# A minibinder against an archaeal NusA

The binder covered a mostly helical patch on the probable transcription termination protein NusA from a Candidatus Woesearchaeota archaeon, where hydrophobic side chains lay among charged ones. Every structure and effect described here came from a prediction model, and nothing was measured.

Target sequence, possibly a single domain of the protein: MKIKYDIKSMRFISIFEALTGAGVKDCFEHNDRIIFIVKKGDIKKALGVKARNVNKIEKTINKKIKIVEYSDKLEEFIRNIFFPCRIERIEKKDGTILVVPKDKHDRGKMIGKNAENLRLAEKIVKRFFNDVKEIKIPKNF

Starting binder: EEEEEEEEAYEALKRYRKALRRLKYFFKSGLISKEEFDEDANILKNFGKRKFGELGNKELADEFVKEVDEVKKEAEQ

In silico complex, binder last:
């Protein structure tokens, strides 16, 4: 398995797996947040009952985190990345992924301030799907 | 219920010990400093103490704290 880890990420993975019991497929830092991509099937362990593990981990490592369940199916992975935002449909054309949100509220959350969430979603997808160049969320739908 | 809590404590203990051994390996291999190892070991110690206490197993909490402190001391040698 060819995963790029710096030593800081390897330390976070060790702590995360100990605290949750979930297997980590990938881990990296983005804008002061630690992103954990967990193995398919391990999202419940990672989150814990009522997602209580998120707060415990954040307090333990003193950093904000995001947990995403891995999928080898592009559409499923995209839906996992944007969870709990609701997606009407997903279309792929020439390396561009068009993600049609359910409504304007979900669109705003998917994009985030200064497109921060959208850029993160693109970074996550590109780590596992090399033919993806960008994600677009239409303004009128 | 009590049997499930004991099983959960034992499963958690296995995970904490595995993480501690991995971090010790990182230190012995020169991948992390003694300071970094101590920091991460303390994280495991505190979380494990809290976890075992919440599960009603104060004896295991105390034993785990002692175990972590022993490992940190051995890593200095």
């Amino acid at each position: 398995m060819k995963i790029k880890y710096d030593i800081k990420s390897m330390r976070f993975i060790s702590i995360f797996e100990a605290l949750t019991g979930a297997g980590v497929k990938d881990c990296f830092e983005h804008n002061d947040r630690i992103i954990f991509i967990v193995k398919k099937g391990d999202i419940k362990k990672a989150l814990g009952v009522k997602a209580r593990n998120v707060n415990k981990i954040e307090k333990t490592i003193n950093k904000k985190i995001k947990i995403v369940e891995y999928s080898d199916k592009l559409e499923e992975f995209i839906r996992n990345i944007f969870f709990p935002c609701r997606i009407e449909r997903i279309e792929k054309k020439d390396g561009t992924i068009l993600v049609v949100p359910k409504d304007k509220h979900d669109r705003g959350k998917m994009i985030g301030k200064n497109a921060e969430n959208l850029r993160l979603a693109e970074k996550i997808v590109k780590r596992f799907f090399n033919d993806v160049k960008e994600i677009k969320i239409p303004k009128n739908f | 219920e009590e049997e499930e809590e004991e099983e959960e404590a034992y499963e958690a203990l296995k995970r904490y010990r595995k993480a501690l051994r991995r971090l010790k390996y990182f230190f012995k291999s020169g991948l992390i400093s003694k300071e970094e190892f101590d920091e991460d070991a303390n994280i495991l110690k505190n979380f494990g103490k809290r976890k075992f206490g919440e599960l009603g197993n104060k004896e295991l909490a105390d034993e785990f704290v002692k175990e972590v402190d022993e490992v940190k001391k051995e890593a200095e040698q």

The binder met the target with two helices and the loop between them. Each trial edited the best design so far, called the reference, and was compared with it. Edits always refer to binder residues.

## Trial 1: Asp40Asn, Phe47Ala and Arg50Leu

In the second helix, Asp40 formed a salt bridge with target Arg11, Phe47 packed against target Leu19, and Arg50 had no stable partner. The three edits were predicted to diminish binding severely and were dropped. The model could not place the variant reliably. Losing a charge pair and a large hydrophobic side chain could both have contributed.

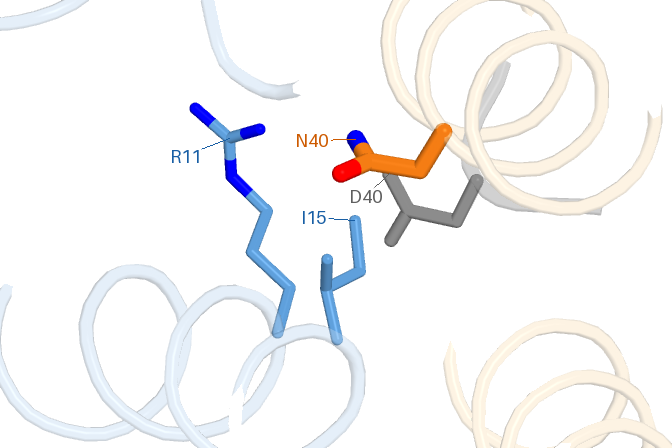
Asp40Asn beside target Arg11 and Ile15, with the old side chain gray, the new one orange and target residues blue. These views use one predicted model apiece and draw its polar contacts as dashes; the description keeps to bonds found in a majority of the models.

## Trial 2: Tyr16Phe and Arg22Asn

On the first helix, Tyr16 rested on target Ala18 and Arg22 paired with target Glu17. Predicted binding diminished, so the reference stayed. Phe16 still touched Ala18, while Asn22 hydrogen-bonded to target Ser14. Binder Phe26 reached target Arg11, but binder Leu23 and Leu44 lost their contacts. Neither edit could be singled out as the cause.

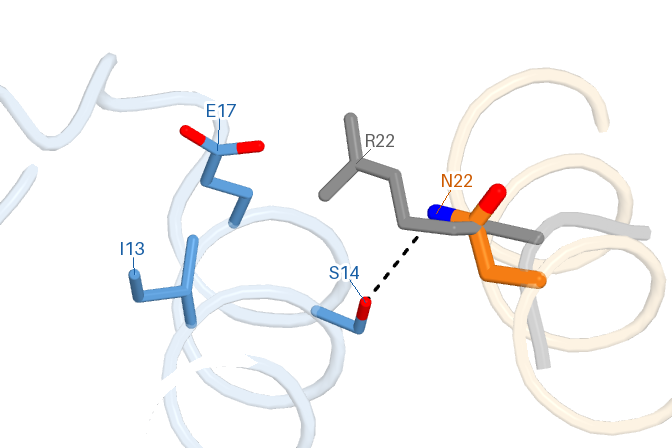
Arg22Asn with target Ile13, Ser14 and Glu17.

## Trial 3: Asn46Thr

Asn46, in the second helix, had no consistent contact with the target. Threonine there was predicted to boost binding, and this variant became the reference. Thr46 found no steady partner either. Binder Phe26, Leu23 and Leu44 gained and lost the same contacts as in trial 2, so the contacts did not explain the gain.

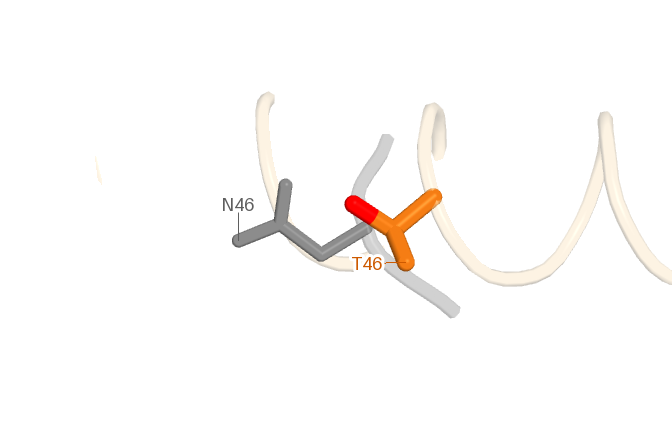
Asn46Thr, with no target residue near enough to be drawn.

## Trial 4: Phe26Leu and Ile32Trp

Phe26, in the first helix, lay against target Ile7, Met10 and Arg11, and loop residue Ile32 touched Ile7 and Arg11. A steep drop in predicted binding ruled the pair out. Leu26 retained only Met10 and Trp32 only Arg11, while binder Glu36 and Glu39 lost their salt bridges to that arginine. A smaller side chain beside a bulkier one probably upset the fit around it.

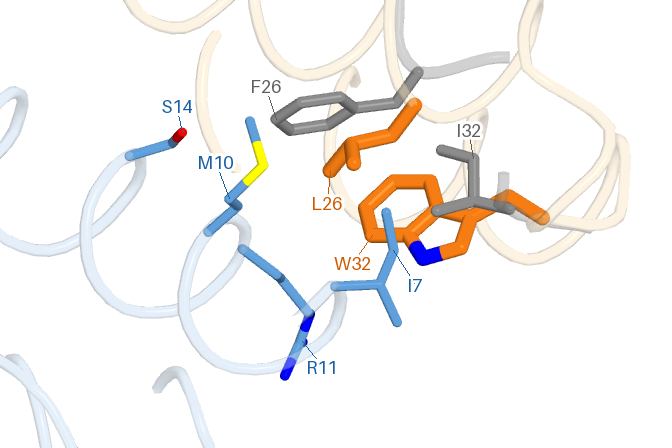
Phe26Leu and Ile32Trp with target Ile7, Met10, Arg11 and Ser14.

## Trial 5: Glu39Ser and Asp40Asn

Glu39 and Asp40, neighbors in the second helix, both made salt bridges with target Arg11. Replacing them was predicted to diminish binding sharply, and neither edit was kept. No dependable binding arrangement emerged. Serine and asparagine can form hydrogen bonds but carry no charge, which the arginine probably needed.

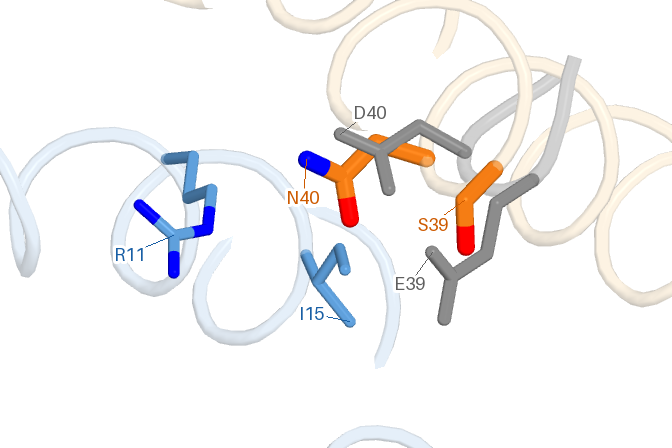
Glu39Ser and Asp40Asn near target Arg11 and Ile15.

## Trial 6: Glu39Gln and Asp40Ile

The same acidic partners of target Arg11 became an amide and a branched hydrophobic residue. Modelled binding was again greatly diminished, and the reference stood. The binder's position was uncertain here too. Glutamine nearly preserves glutamate's shape, so the result was consistent with a need for charge, although Ile40 alone might have been responsible.

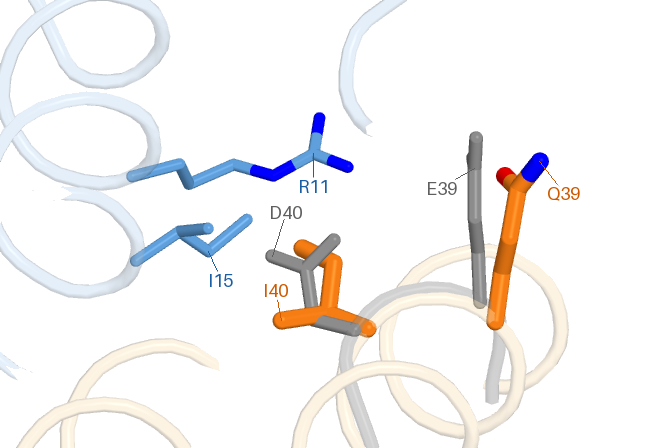
Glu39Gln and Asp40Ile near target Arg11 and Ile15, with the variant overlaid on the earlier design's pose.

## Trial 7: Phe47Leu

In the reference, Phe47 spanned target Leu19, Lys56 and Thr60. Leucine was predicted to diminish binding and was set aside. It reached only Leu19, and binder Ile32 also slipped off target Ile7. The smaller side chain presumably covered less of this patch than the ring had.

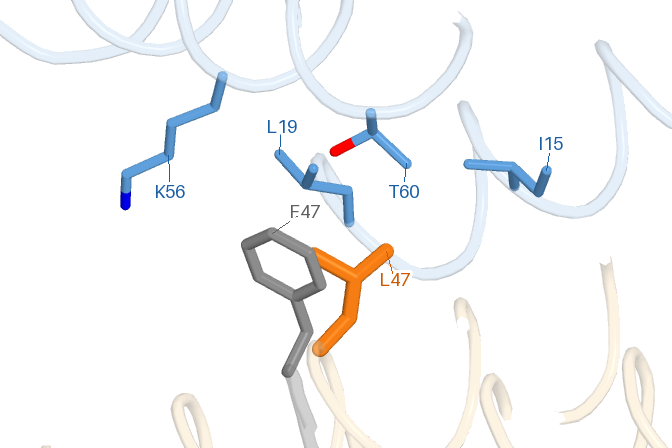
Phe47Leu among target Ile15, Leu19, Lys56 and Thr60.

## Trial 8: Arg15Phe and Phe26Ser

Arg15, on the first helix, hydrogen-bonded to the backbone of target Ala18 and touched target Gly21. Phe26 covered target Ile7, Met10 and Arg11. These edits greatly diminished predicted binding and were discarded. Phe15 lay against target Glu17 and Gly21 but had no side-chain donor for the backbone. Ser26 only grazed Ile7, and binder Ile32 lost its contacts. A new salt bridge from binder Lys18 to Glu17 apparently could not offset these losses.

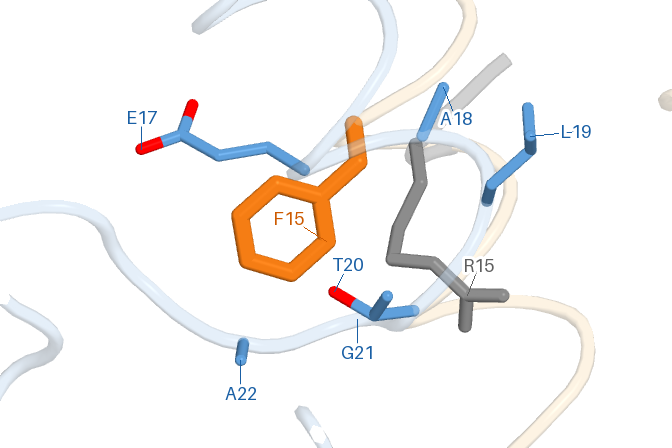
Arg15Phe beside the target stretch from Glu17 to Ala22.

## Trial 9: Phe26Trp and Phe47Leu

Phe26 sat on target Ile7, Met10 and Arg11, and Phe47 on target Leu19, Lys56 and Thr60. Together the edits were predicted to boost binding, and both entered the reference. Trp26 kept the old partners and added target Ser14, while Leu47 touched only Leu19 and binder Ile32 left Arg11. Since Phe47Leu alone had been unfavorable in the same background, the credit went to Trp26, whose broader ring probably covered the target helix more fully.

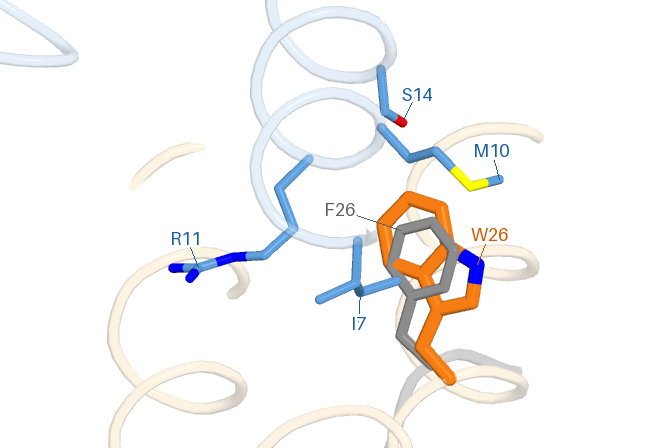
Phe26Trp against target Ile7, Met10, Arg11 and Ser14.

## Trial 10: Tyr16Phe, Arg22Glu and Arg50Met

Tyr16 touched target Ala18, Arg22 paired with target Glu17, and Arg50 still lacked a steady partner. The combination boosted predicted binding and became the reference.

Phe16 packed on both Ala18 and target Leu19, Glu22 hydrogen-bonded to target Ser14, and Met50 lay against target Lys56. Binder Ile43, Leu44 and Thr46 picked up target Ile61, Ile15 and Thr60, respectively, although Leu47 left Leu19. The second helix seemed better seated, perhaps helped by removing a positive charge near Lys56. No single edit could be credited, and Tyr16Phe had also been part of the unfavorable trial 2.

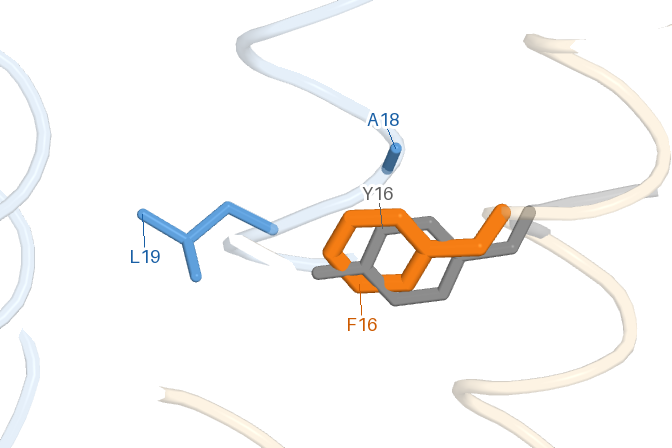
Tyr16Phe next to target Ala18 and Leu19.

## Trial 11: Ile32Trp

Loop residue Ile32 now touched only target Ile7. With tryptophan there, the model predicted diminished binding, and isoleucine stayed. Trp32 reached both Ile7 and target Arg11, but binder Trp26 lost Ile7 and binder Glu36 lost its salt bridge to Arg11. As in trial 4, the large ring probably crowded out useful neighbors.

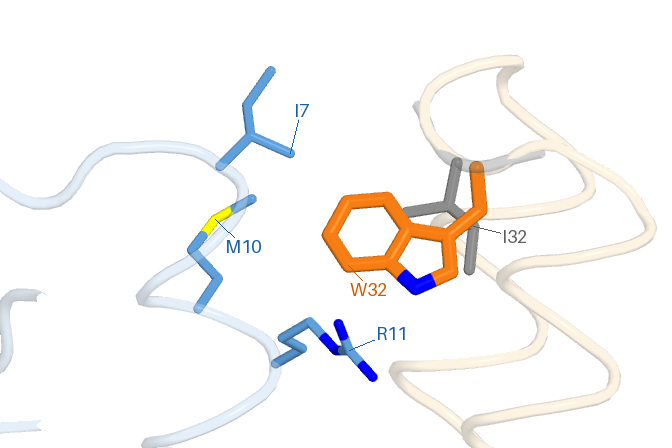
Ile32Trp with target Ile7, Met10 and Arg11.

## Trial 12: Glu54Asp

Glu54, in the second helix, formed salt bridges with target Arg52 and Lys56. Shortening it left predicted binding essentially unchanged, and the reference kept glutamate. Asp54 paired only with Lys56, suggesting that the link to Arg52 added little.

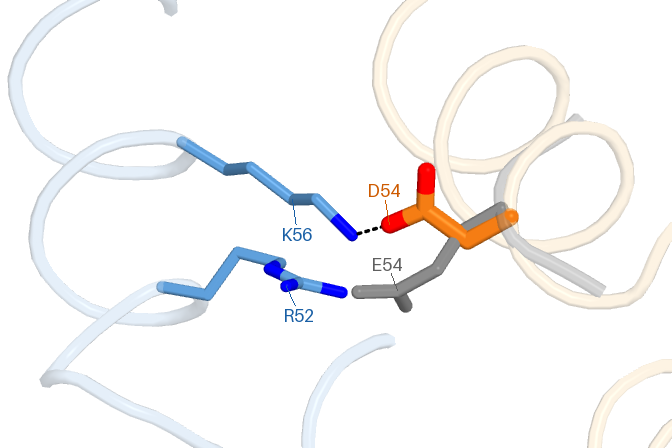
Glu54Asp facing target Arg52 and Lys56.

## Trial 13: Phe16Leu and Glu22Gln

Phe16 covered target Ala18 and Leu19, and Glu22 hydrogen-bonded to target Ser14. Binding was predicted to diminish, so neither edit went forward. Leu16 merely brushed Ala18, and Gln22 had no lasting partner. Binder Leu44 lost target Ile15, and binder Leu47 shifted from target Lys56 to Leu19. Either the lost ring or the lost hydrogen bond could have accounted for the decline.

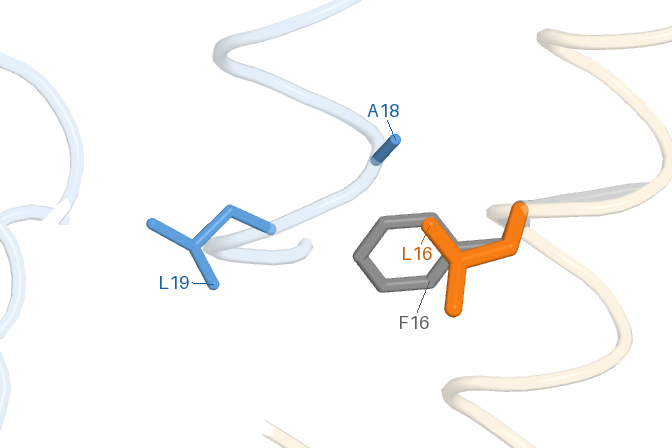
Phe16Leu beside target Ala18 and Leu19.

## Trial 14: Phe16Met and Glu36Arg

Phe16 lay on target Ala18 and Leu19, while Glu36, in the second helix, packed against target Arg11 and formed a salt bridge with it. This pair diminished predicted binding and was left out. Met16 kept only Ala18. Arg36 placed a positive charge beside Arg11, binder Glu39 lost its salt bridge, and binder Ile43 and Leu44 each lost some packing. Repulsion and reduced hydrophobic cover were both plausible causes.

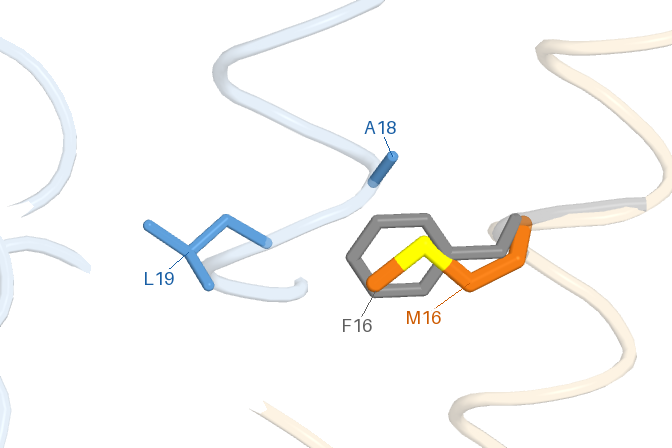
Phe16Met near target Ala18 and Leu19.

## Trial 15: Arg15Ile, Leu31Ile and Asp40Trp

Arg15 now hydrogen-bonded to the backbone of target Glu17, Ala18 and Leu19. Loop residue Leu31 touched target Ile7, and Asp40 paired with target Arg11. The edits were predicted to diminish binding drastically and were not adopted. The model gave no trustworthy placement. Polar anchors had been removed from both helices, a likely cause, but the individual effects could not be separated.

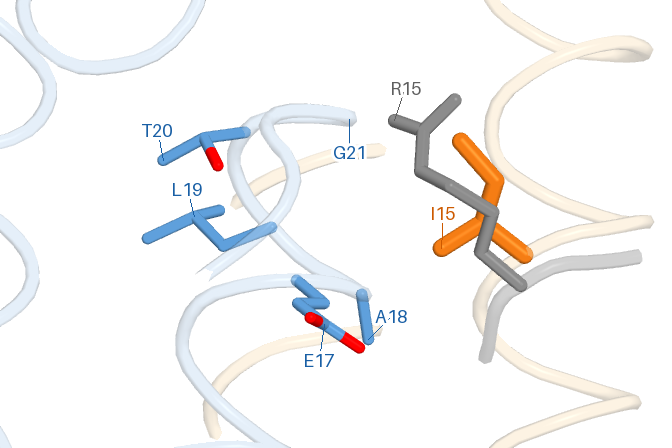
Arg15Ile beside the target stretch from Glu17 to Gly21.

## Trial 16: Ile43Leu and Met50Trp

In the second helix, Ile43 nestled among target Ile15, Thr60 and Ile61, and Met50 touched target Lys56. Predicted binding held about level, and the reference was retained. Leu43 had the same partners, while Trp50 added target Leu19 and Arg52. Binder Glu54 lost its salt bridge to Lys56, which may have cancelled any benefit of the extra packing.

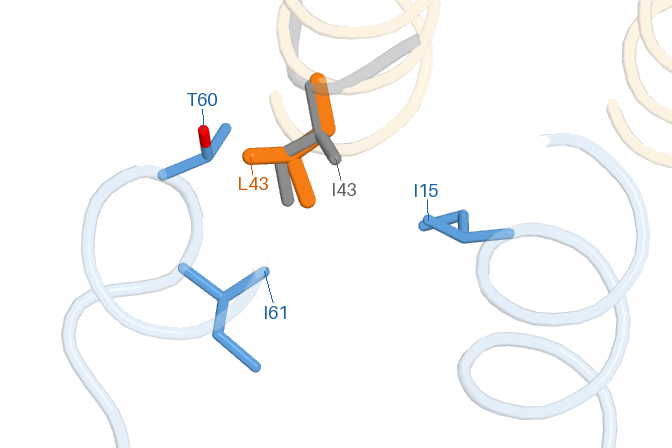
Ile43Leu among target Ile15, Thr60 and Ile61.

## The best design

The best design came from trial 10 and carried Tyr16Phe, Arg22Glu, Phe26Trp, Asn46Thr, Phe47Leu and Arg50Met. It was predicted to boost binding greatly over the starting binder, and its interface was modelled with confidence.

Final binder: EEEEEEEEAYEALKRFRKALRELKYWFKSGLISKEEFDEDANILKTLGKMKFGELGNKELADEFVKEVDEVKKEAEQ

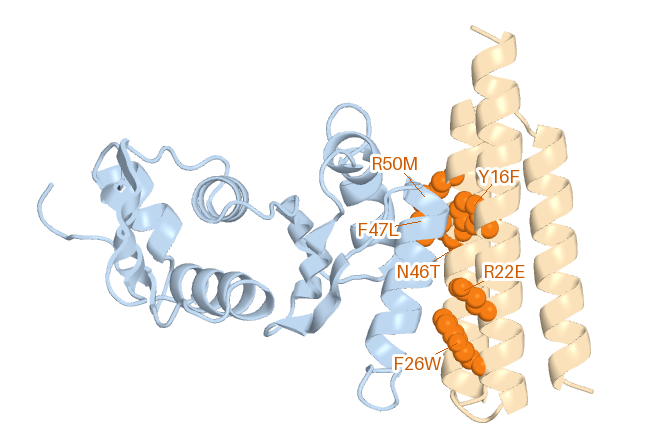
The final complex, with the target pale blue, the binder pale orange and side chains that differ from the start as orange spheres.

## What this target wants from a binder

The predictions favored acidic residues at binder positions 36, 39 and 40 around target Arg11. Every variant lacking Asp40 lost a reliable placement, though each carried other edits too. Beside this cluster, they favored tryptophan at binder position 26, across target Ile7, Met10, Arg11 and Ser14, with aliphatic Leu31 and Ile32 in the loop against Ile7.

Elsewhere on the first helix, the favored design used Arg15 to hydrogen-bond to the target backbone, Phe16 to cover target Ala18 and Leu19, and Glu22 to meet target Ser14. These preferences rested on combined edits.

On the second helix, the predictions favored hydrophobic side chains at positions 43, 44, 47 and 50, facing target Ile15, Lys56, Thr60 and Ile61. Phenylalanine outdid leucine at 47 in the only direct comparison, although the best design carried leucine. Thr46 helped for unclear reasons, and either acidic residue served at 54.

The predictions argued against neutralizing or reversing the charges around target Arg11, putting tryptophan at binder position 32, and, less directly, shrinking the rings at 16 and 26 or replacing Arg15 with a hydrophobic residue. Extra bulk appeared to pay off only where it left neighboring salt bridges intact.